The target is the bacterial protein LivF6.

Target sequence: MTVLLELDNITAGYGKAPILHDICLNLDKGEIVCIIGPNGAGKSTVLRTVAGQLQPSRGTMAFKGRDLTCLSIAQRGRKGLIFIPQGMNIFPNLTVIENLEIAGALMKDSRALNAAVKEILQHYPMLDKKKNAFGRTLSGGERQVLALSRTRMLKPDLVLLDEPSLGLAPLVVDFIFDEIKEMGKGGSSVLLVEQNARKGLSVSHRGYVLELGRNRLTGTGAELLQSDEVRRLYLGG

Starting nanobody, numbered sequentially along the chain: QLQLVESGGGLVQAGGSMRLSCAASRNIILLLAGWHRQAPGKQRELVAKIVLMKTDYADSVKGRFTISRDNTKNTVYLQMNSLKVEDTAVYYCAAGQRNGPFTYWGQGTQVTVSS

Every structure here is modelled, and every verdict on binding is a prediction drawn from those models rather than a measurement.

Would you rate M53S as positive, negative or null for affinity?

Result: Negative, the prediction says. In the starting design, Met53 of CDR2 rests against the target's Gly219, Glu223 and Leu224. With serine, the binder has no dependable modelled position. A short polar side chain probably cannot cover this patch as methionine does. The start remains the running best.

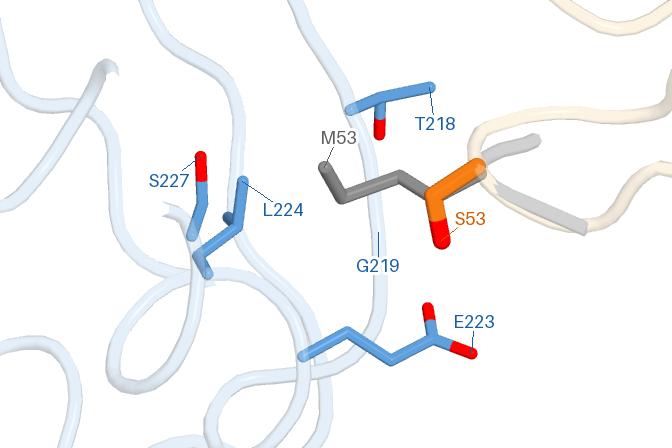
M53S, overlaid on the earlier pose near target Gly219, Glu223 and Leu224, with the old side chain gray, the new one orange and target residues blue. Each close-up shows one of several predicted models, with close polar atoms joined by dashes; the discussion ignores those that don't recur across predictions.

Will I29Q let the binder engage the target more strongly?

Result: No, it is predicted to engage less strongly. Ile29 in CDR1 lies against Asn215, Leu217 and Thr218 on a target strand. The glutamine variant cannot be placed reliably, but a flexible amide plausibly fits there less well than a branched hydrocarbon.

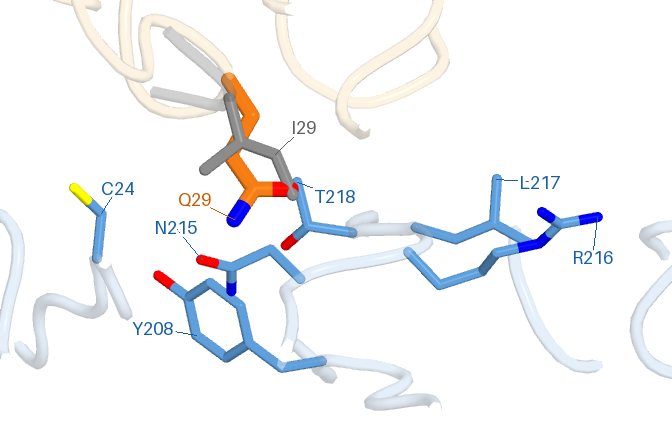
I29Q beside target Asn215, Leu217 and Thr218.

Does L30Y with R98S give this binder better affinity than the running best has?

Result: No, poorer predicted affinity. The binder's Leu30 sits against target Cys24, Leu25, Asn26 and Tyr208, while its Arg98 in CDR3 lies near the like-charged target Arg206. Tyrosine may be too bulky for the first site, but the variant's placement is uncertain and neither edit can be blamed alone.

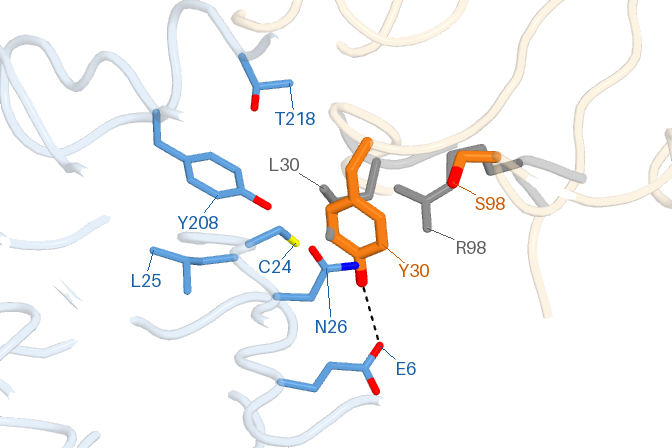
L30Y and R98S, with target Cys24, Leu25, Asn26 and Tyr208.

If a variant with N27Y and M53N were made, would it lose grip on the target?

Result: Yes, its grip is expected to loosen. Asn27 in CDR1 forms hydrogen bonds with target Asn9, Asn215 and the backbone of Asp22, and touches Cys24. Tyrosine is unlikely to reproduce that network, and M53N again puts a short polar group in place of methionine. No clear binding arrangement emerges, and either edit could be responsible.

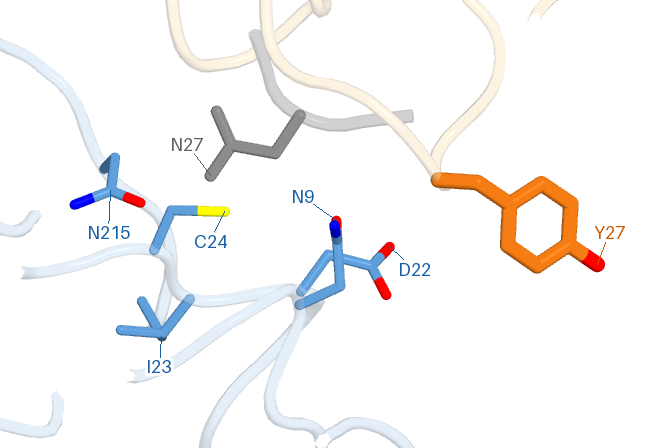
N27Y, overlaid on the earlier pose near target Asn9, Asp22, Cys24 and Asn215.

Briefly: R98Y and binding?

Result: Impairs it, by prediction. Taking the binder's Arg98 away from target Arg206 might seem to relieve repulsion, yet the tyrosine variant has no well-defined position on the target. The starting contacts do not explain the loss.

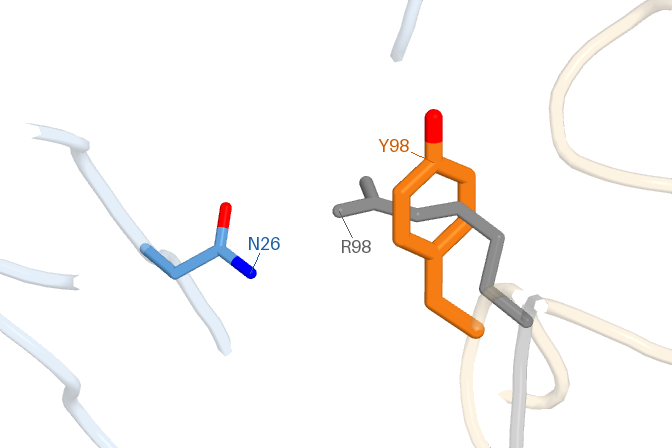
R98Y, overlaid on the earlier pose near target Asn26.

Is the R26N variant worth pursuing for binding?

Result: No, it is predicted to bind worse. Arg26 in CDR1 forms a salt bridge with target Asp8. The new contacts are uncertain, but asparagine is shorter and neutral, so losing the charge pair is a likely cause.

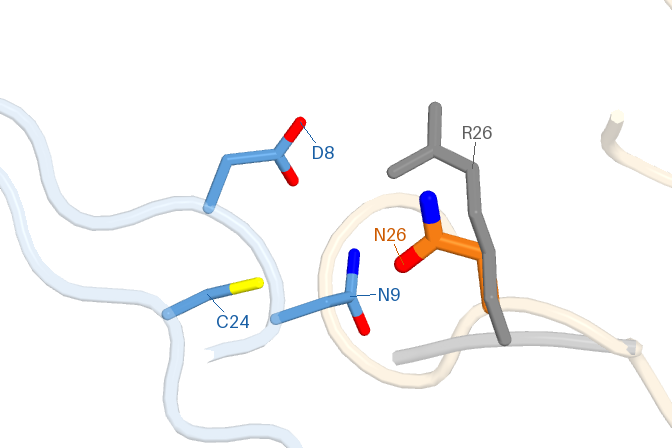
R26N, overlaid on the earlier pose near target Asp8, Asn9 and Cys24.

Is R26K with N27T positive, negative or null for affinity?

Result: Negative, as computed. Lysine keeps the charge that the binder's Arg26 offers target Asp8, but has less reach and lacks arginine's forked hydrogen-bonding tip. Threonine lacks the amide with which Asn27 can link target Asp22 and Asn215. The variant's placement is unresolved, and the pairing leaves open whether lysine alone would serve.

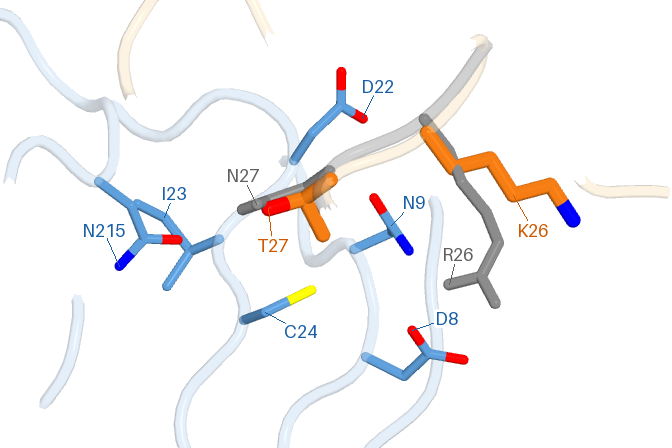
R26K and N27T, overlaid on the earlier pose near target Asp8, Asp22 and Asn215.

Will R26D let the binder engage the target more strongly?

Result: No, less strongly in the model. The edit replaces the salt-bridge partner of target Asp8 with another acid, and no trustworthy arrangement results. Repulsion may contribute, though neutral asparagine also does worse, which points to the missing arginine as the shared cause.

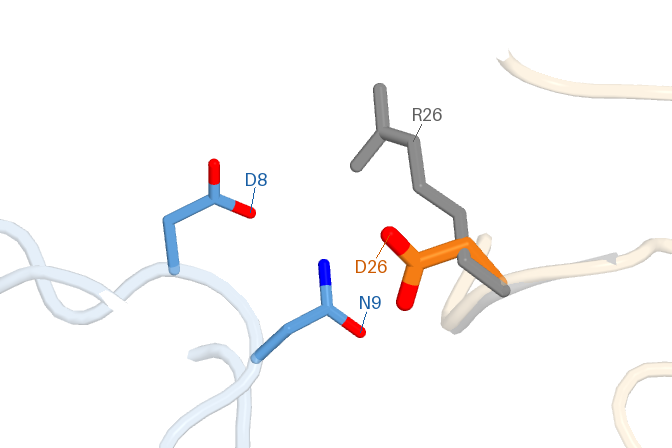
R26D, overlaid on the earlier pose near target Asp8 and Asn9.

Does L52V give this binder better affinity than the running best has?

Result: No, its computed affinity is poorer. Leu52 in CDR2 only grazes target Thr218, and the valine variant cannot be positioned with confidence. So faint a contact does not account for the outcome.

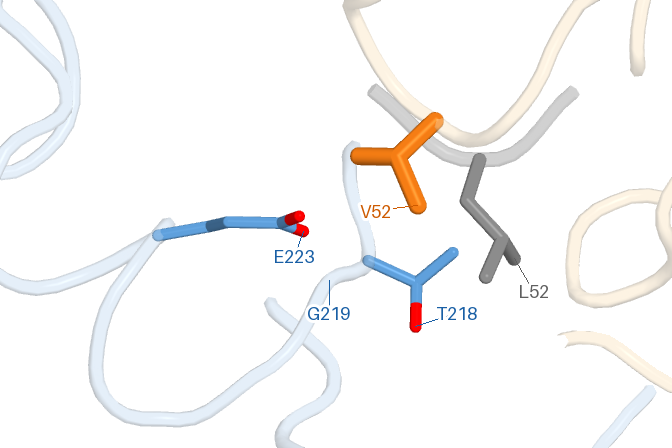
L52V beside target Thr218, Gly219 and Glu223.

If the L30K variant were made, would it lose grip on the target?

Result: Yes, its predicted grip would loosen. The binder's Leu30 meets an uncharged patch formed by target Cys24, Leu25, Asn26 and Tyr208. Where lysine would settle is unclear, but fitting a long, charged side chain there probably carries a cost in crowding and in lost hydration.

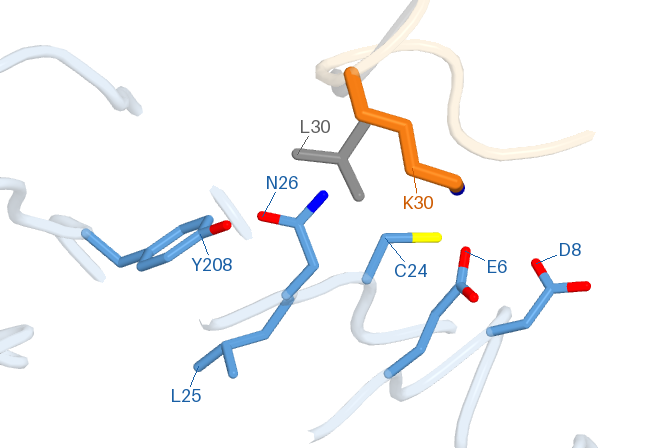
L30K, overlaid on the earlier pose near target Cys24, Leu25, Asn26 and Tyr208.

Briefly: L30T and binding?

Result: Improves it greatly, by prediction. Thr30 touches the same target residues as leucine: Cys24, Leu25, Asn26 and Tyr208. The gains appear elsewhere in the binder. Ile29 now reaches target Cys24, Leu52 leans on target Arg206, and Met53 makes a backbone hydrogen bond with target Glu223. The smaller threonine may let CDR1 and CDR2 seat more closely, a reading consistent with the poorer showing of lysine and of the tyrosine-containing variant. L30T is carried forward as the running best.

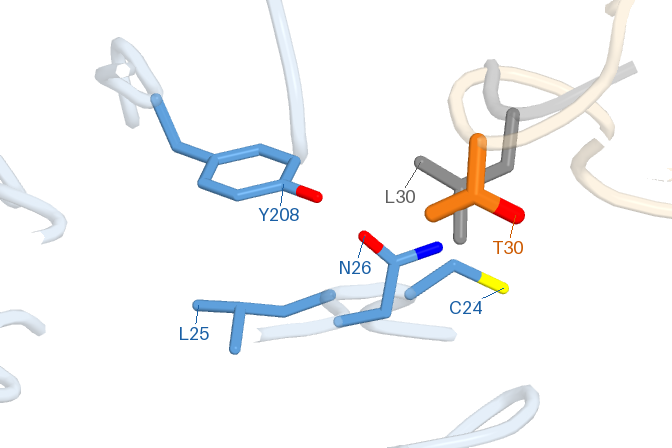
L30T beside target Cys24, Leu25, Asn26 and Tyr208.

Is a variant adding L32R and Q97R worth pursuing for binding?

Result: Yes, it is predicted to bind better. Gln97 in CDR3 only brushes target Glu6, whereas Arg97 has the length and charge to form a salt bridge with it. Position 32 in CDR1 makes no lasting target contact as either leucine or arginine. The bridge is a plausible explanation, but neither edit is tested alone. Both join L30T in the running best.

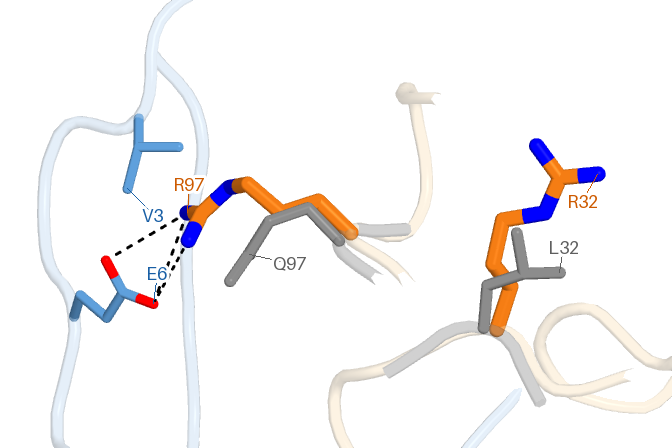
L32R and Q97R, with target Val3 and Glu6.

Would you rate M53L as positive, negative or null for affinity?

Result: Null, or nearly so, in the prediction. The binder's Leu53 keeps methionine's contacts with target Glu223 and Leu224, including the backbone hydrogen bond to Glu223, and trades Gly219 and Ser227 for Leu217. Set beside M53S, this suggests that the site needs a sizeable hydrophobic side chain but tolerates some change in shape. The running best keeps Met53.

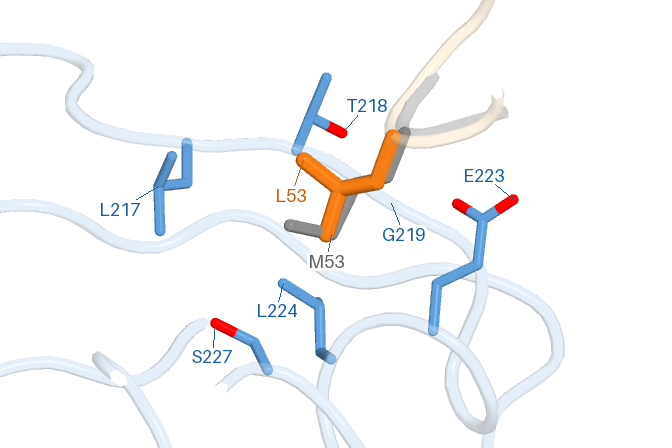
M53L beside target Leu217, Gly219, Glu223, Leu224 and Ser227.

Will T30P let the binder engage the target more strongly?

Result: No, weaker engagement is expected. In the running best, Thr30 lies against target Cys24, Leu25 and Asn26. Proline retains only Cys24, and the binder's neighbouring Ile29 loses its own contact with that cysteine. Small size alone therefore seems insufficient. Proline's ring restricts the backbone and may bend CDR1 away from the target strand.

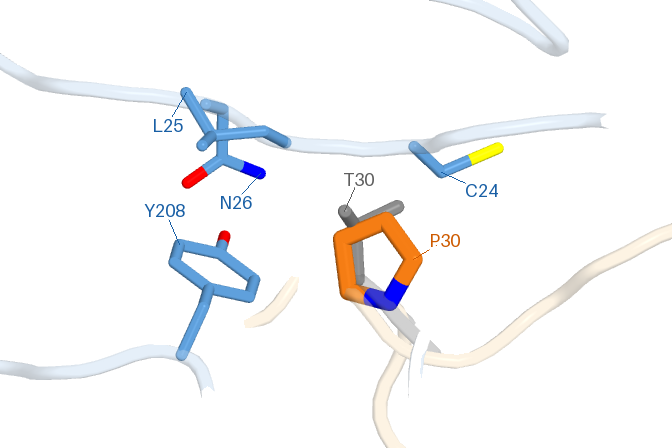
T30P beside target Cys24, Leu25, Asn26 and Tyr208.

Does N27V with I29V give this binder better affinity than the running best has?

Result: No, far poorer predicted affinity. The binder's Val27 still touches target Cys24, but loses asparagine's hydrogen bonds to Asn215 and the Asp22 backbone. The shortened Val29 keeps target Asn215 and Thr218 while letting go of Cys24 and Leu217. Farther off, the binder's Met53 parts from target Ser227. Lost hydrogen bonds and thinner packing probably both matter, though their shares cannot be separated.

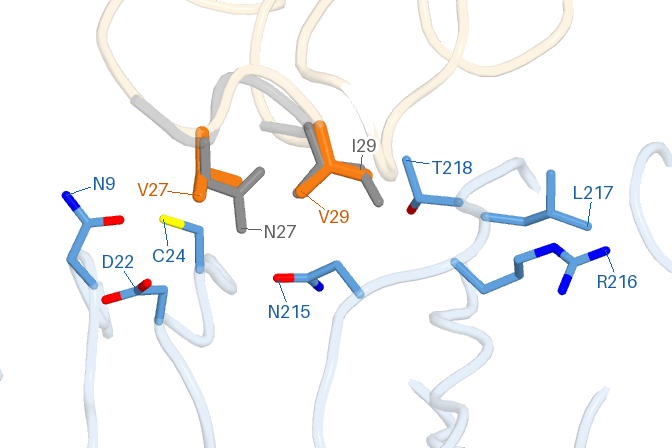
N27V and I29V, with target Asp22, Cys24, Asn215, Leu217 and Thr218.

If a variant with L52E and M53L were made, would it lose grip on the target?

Result: Yes, its modelled grip loosens. The binder's Leu52 rests on target Arg206 and Gly219. Glu52 makes a salt bridge with Arg206 and touches Thr218 and Gly219, but also brings its negative charge near target Glu223. Next to it, Leu53 retains only packing against Glu223, without the backbone hydrogen bond. Since M53L alone is about neutral, L52E is the likelier cause, by itself or in combination. Repulsion and lost contacts may outweigh the new bridge.

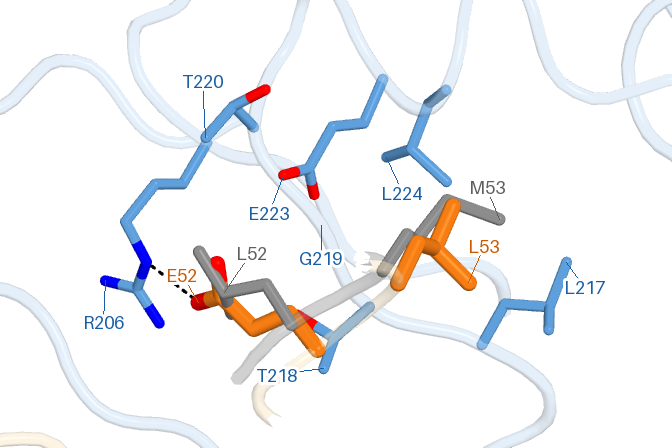
L52E and M53L, with target Arg206, Thr218, Gly219 and Glu223.

The best design overall carries L30T, L32R and Q97R. It is predicted to bind far better than the start, and its interface is modelled with confidence.

Its sequence: QLQLVESGGGLVQAGGSMRLSCAASRNIITLRAGWHRQAPGKQRELVAKIVLMKTDYADSVKGRFTISRDNTKNTVYLQMNSLKVEDTAVYYCAAGRRNGPFTYWGQGTQVTVSS

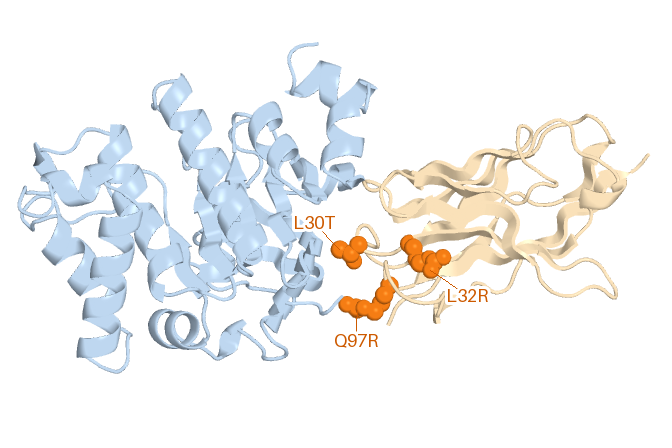
The whole final complex, with the target pale blue, the binder pale orange and the side chains that differ from the start as orange spheres.

Against LivF6, the predictions favor a binder whose CDR1 fits closely along the target's strands. That means arginine at 26 to pair with target Asp8, asparagine at 27 to hydrogen-bond with target Asp22 and Asn215, and isoleucine at 29 to span target Cys24 and Leu217. At 30, compact threonine does best of the residues tried.

In CDR2 they favor sizeable hydrophobic side chains: leucine at 52 against target Arg206 and Gly219, and methionine or leucine at 53 against target Glu223 and Leu224. Framework Asn71, never varied, adds a hydrogen bond to the backbone of target Arg216.

In CDR3 they favor positive charge. Arg97, tested only together with Arg32, pairs with target Glu6. In the final model, Arg98 bridges to target Asp28 and Glu31 despite lying near Arg206, so a nearby like charge is not enough reason to remove it.

The predictions argue against a neutral amide or an acid at binder position 26, glutamine at 29, lysine or proline at 30, valine at 52, short polar residues at 53 and tyrosine at 98. On the less direct evidence of paired edits, they also advise against replacing Asn27, adding bulk at 30 or placing an acid at 52.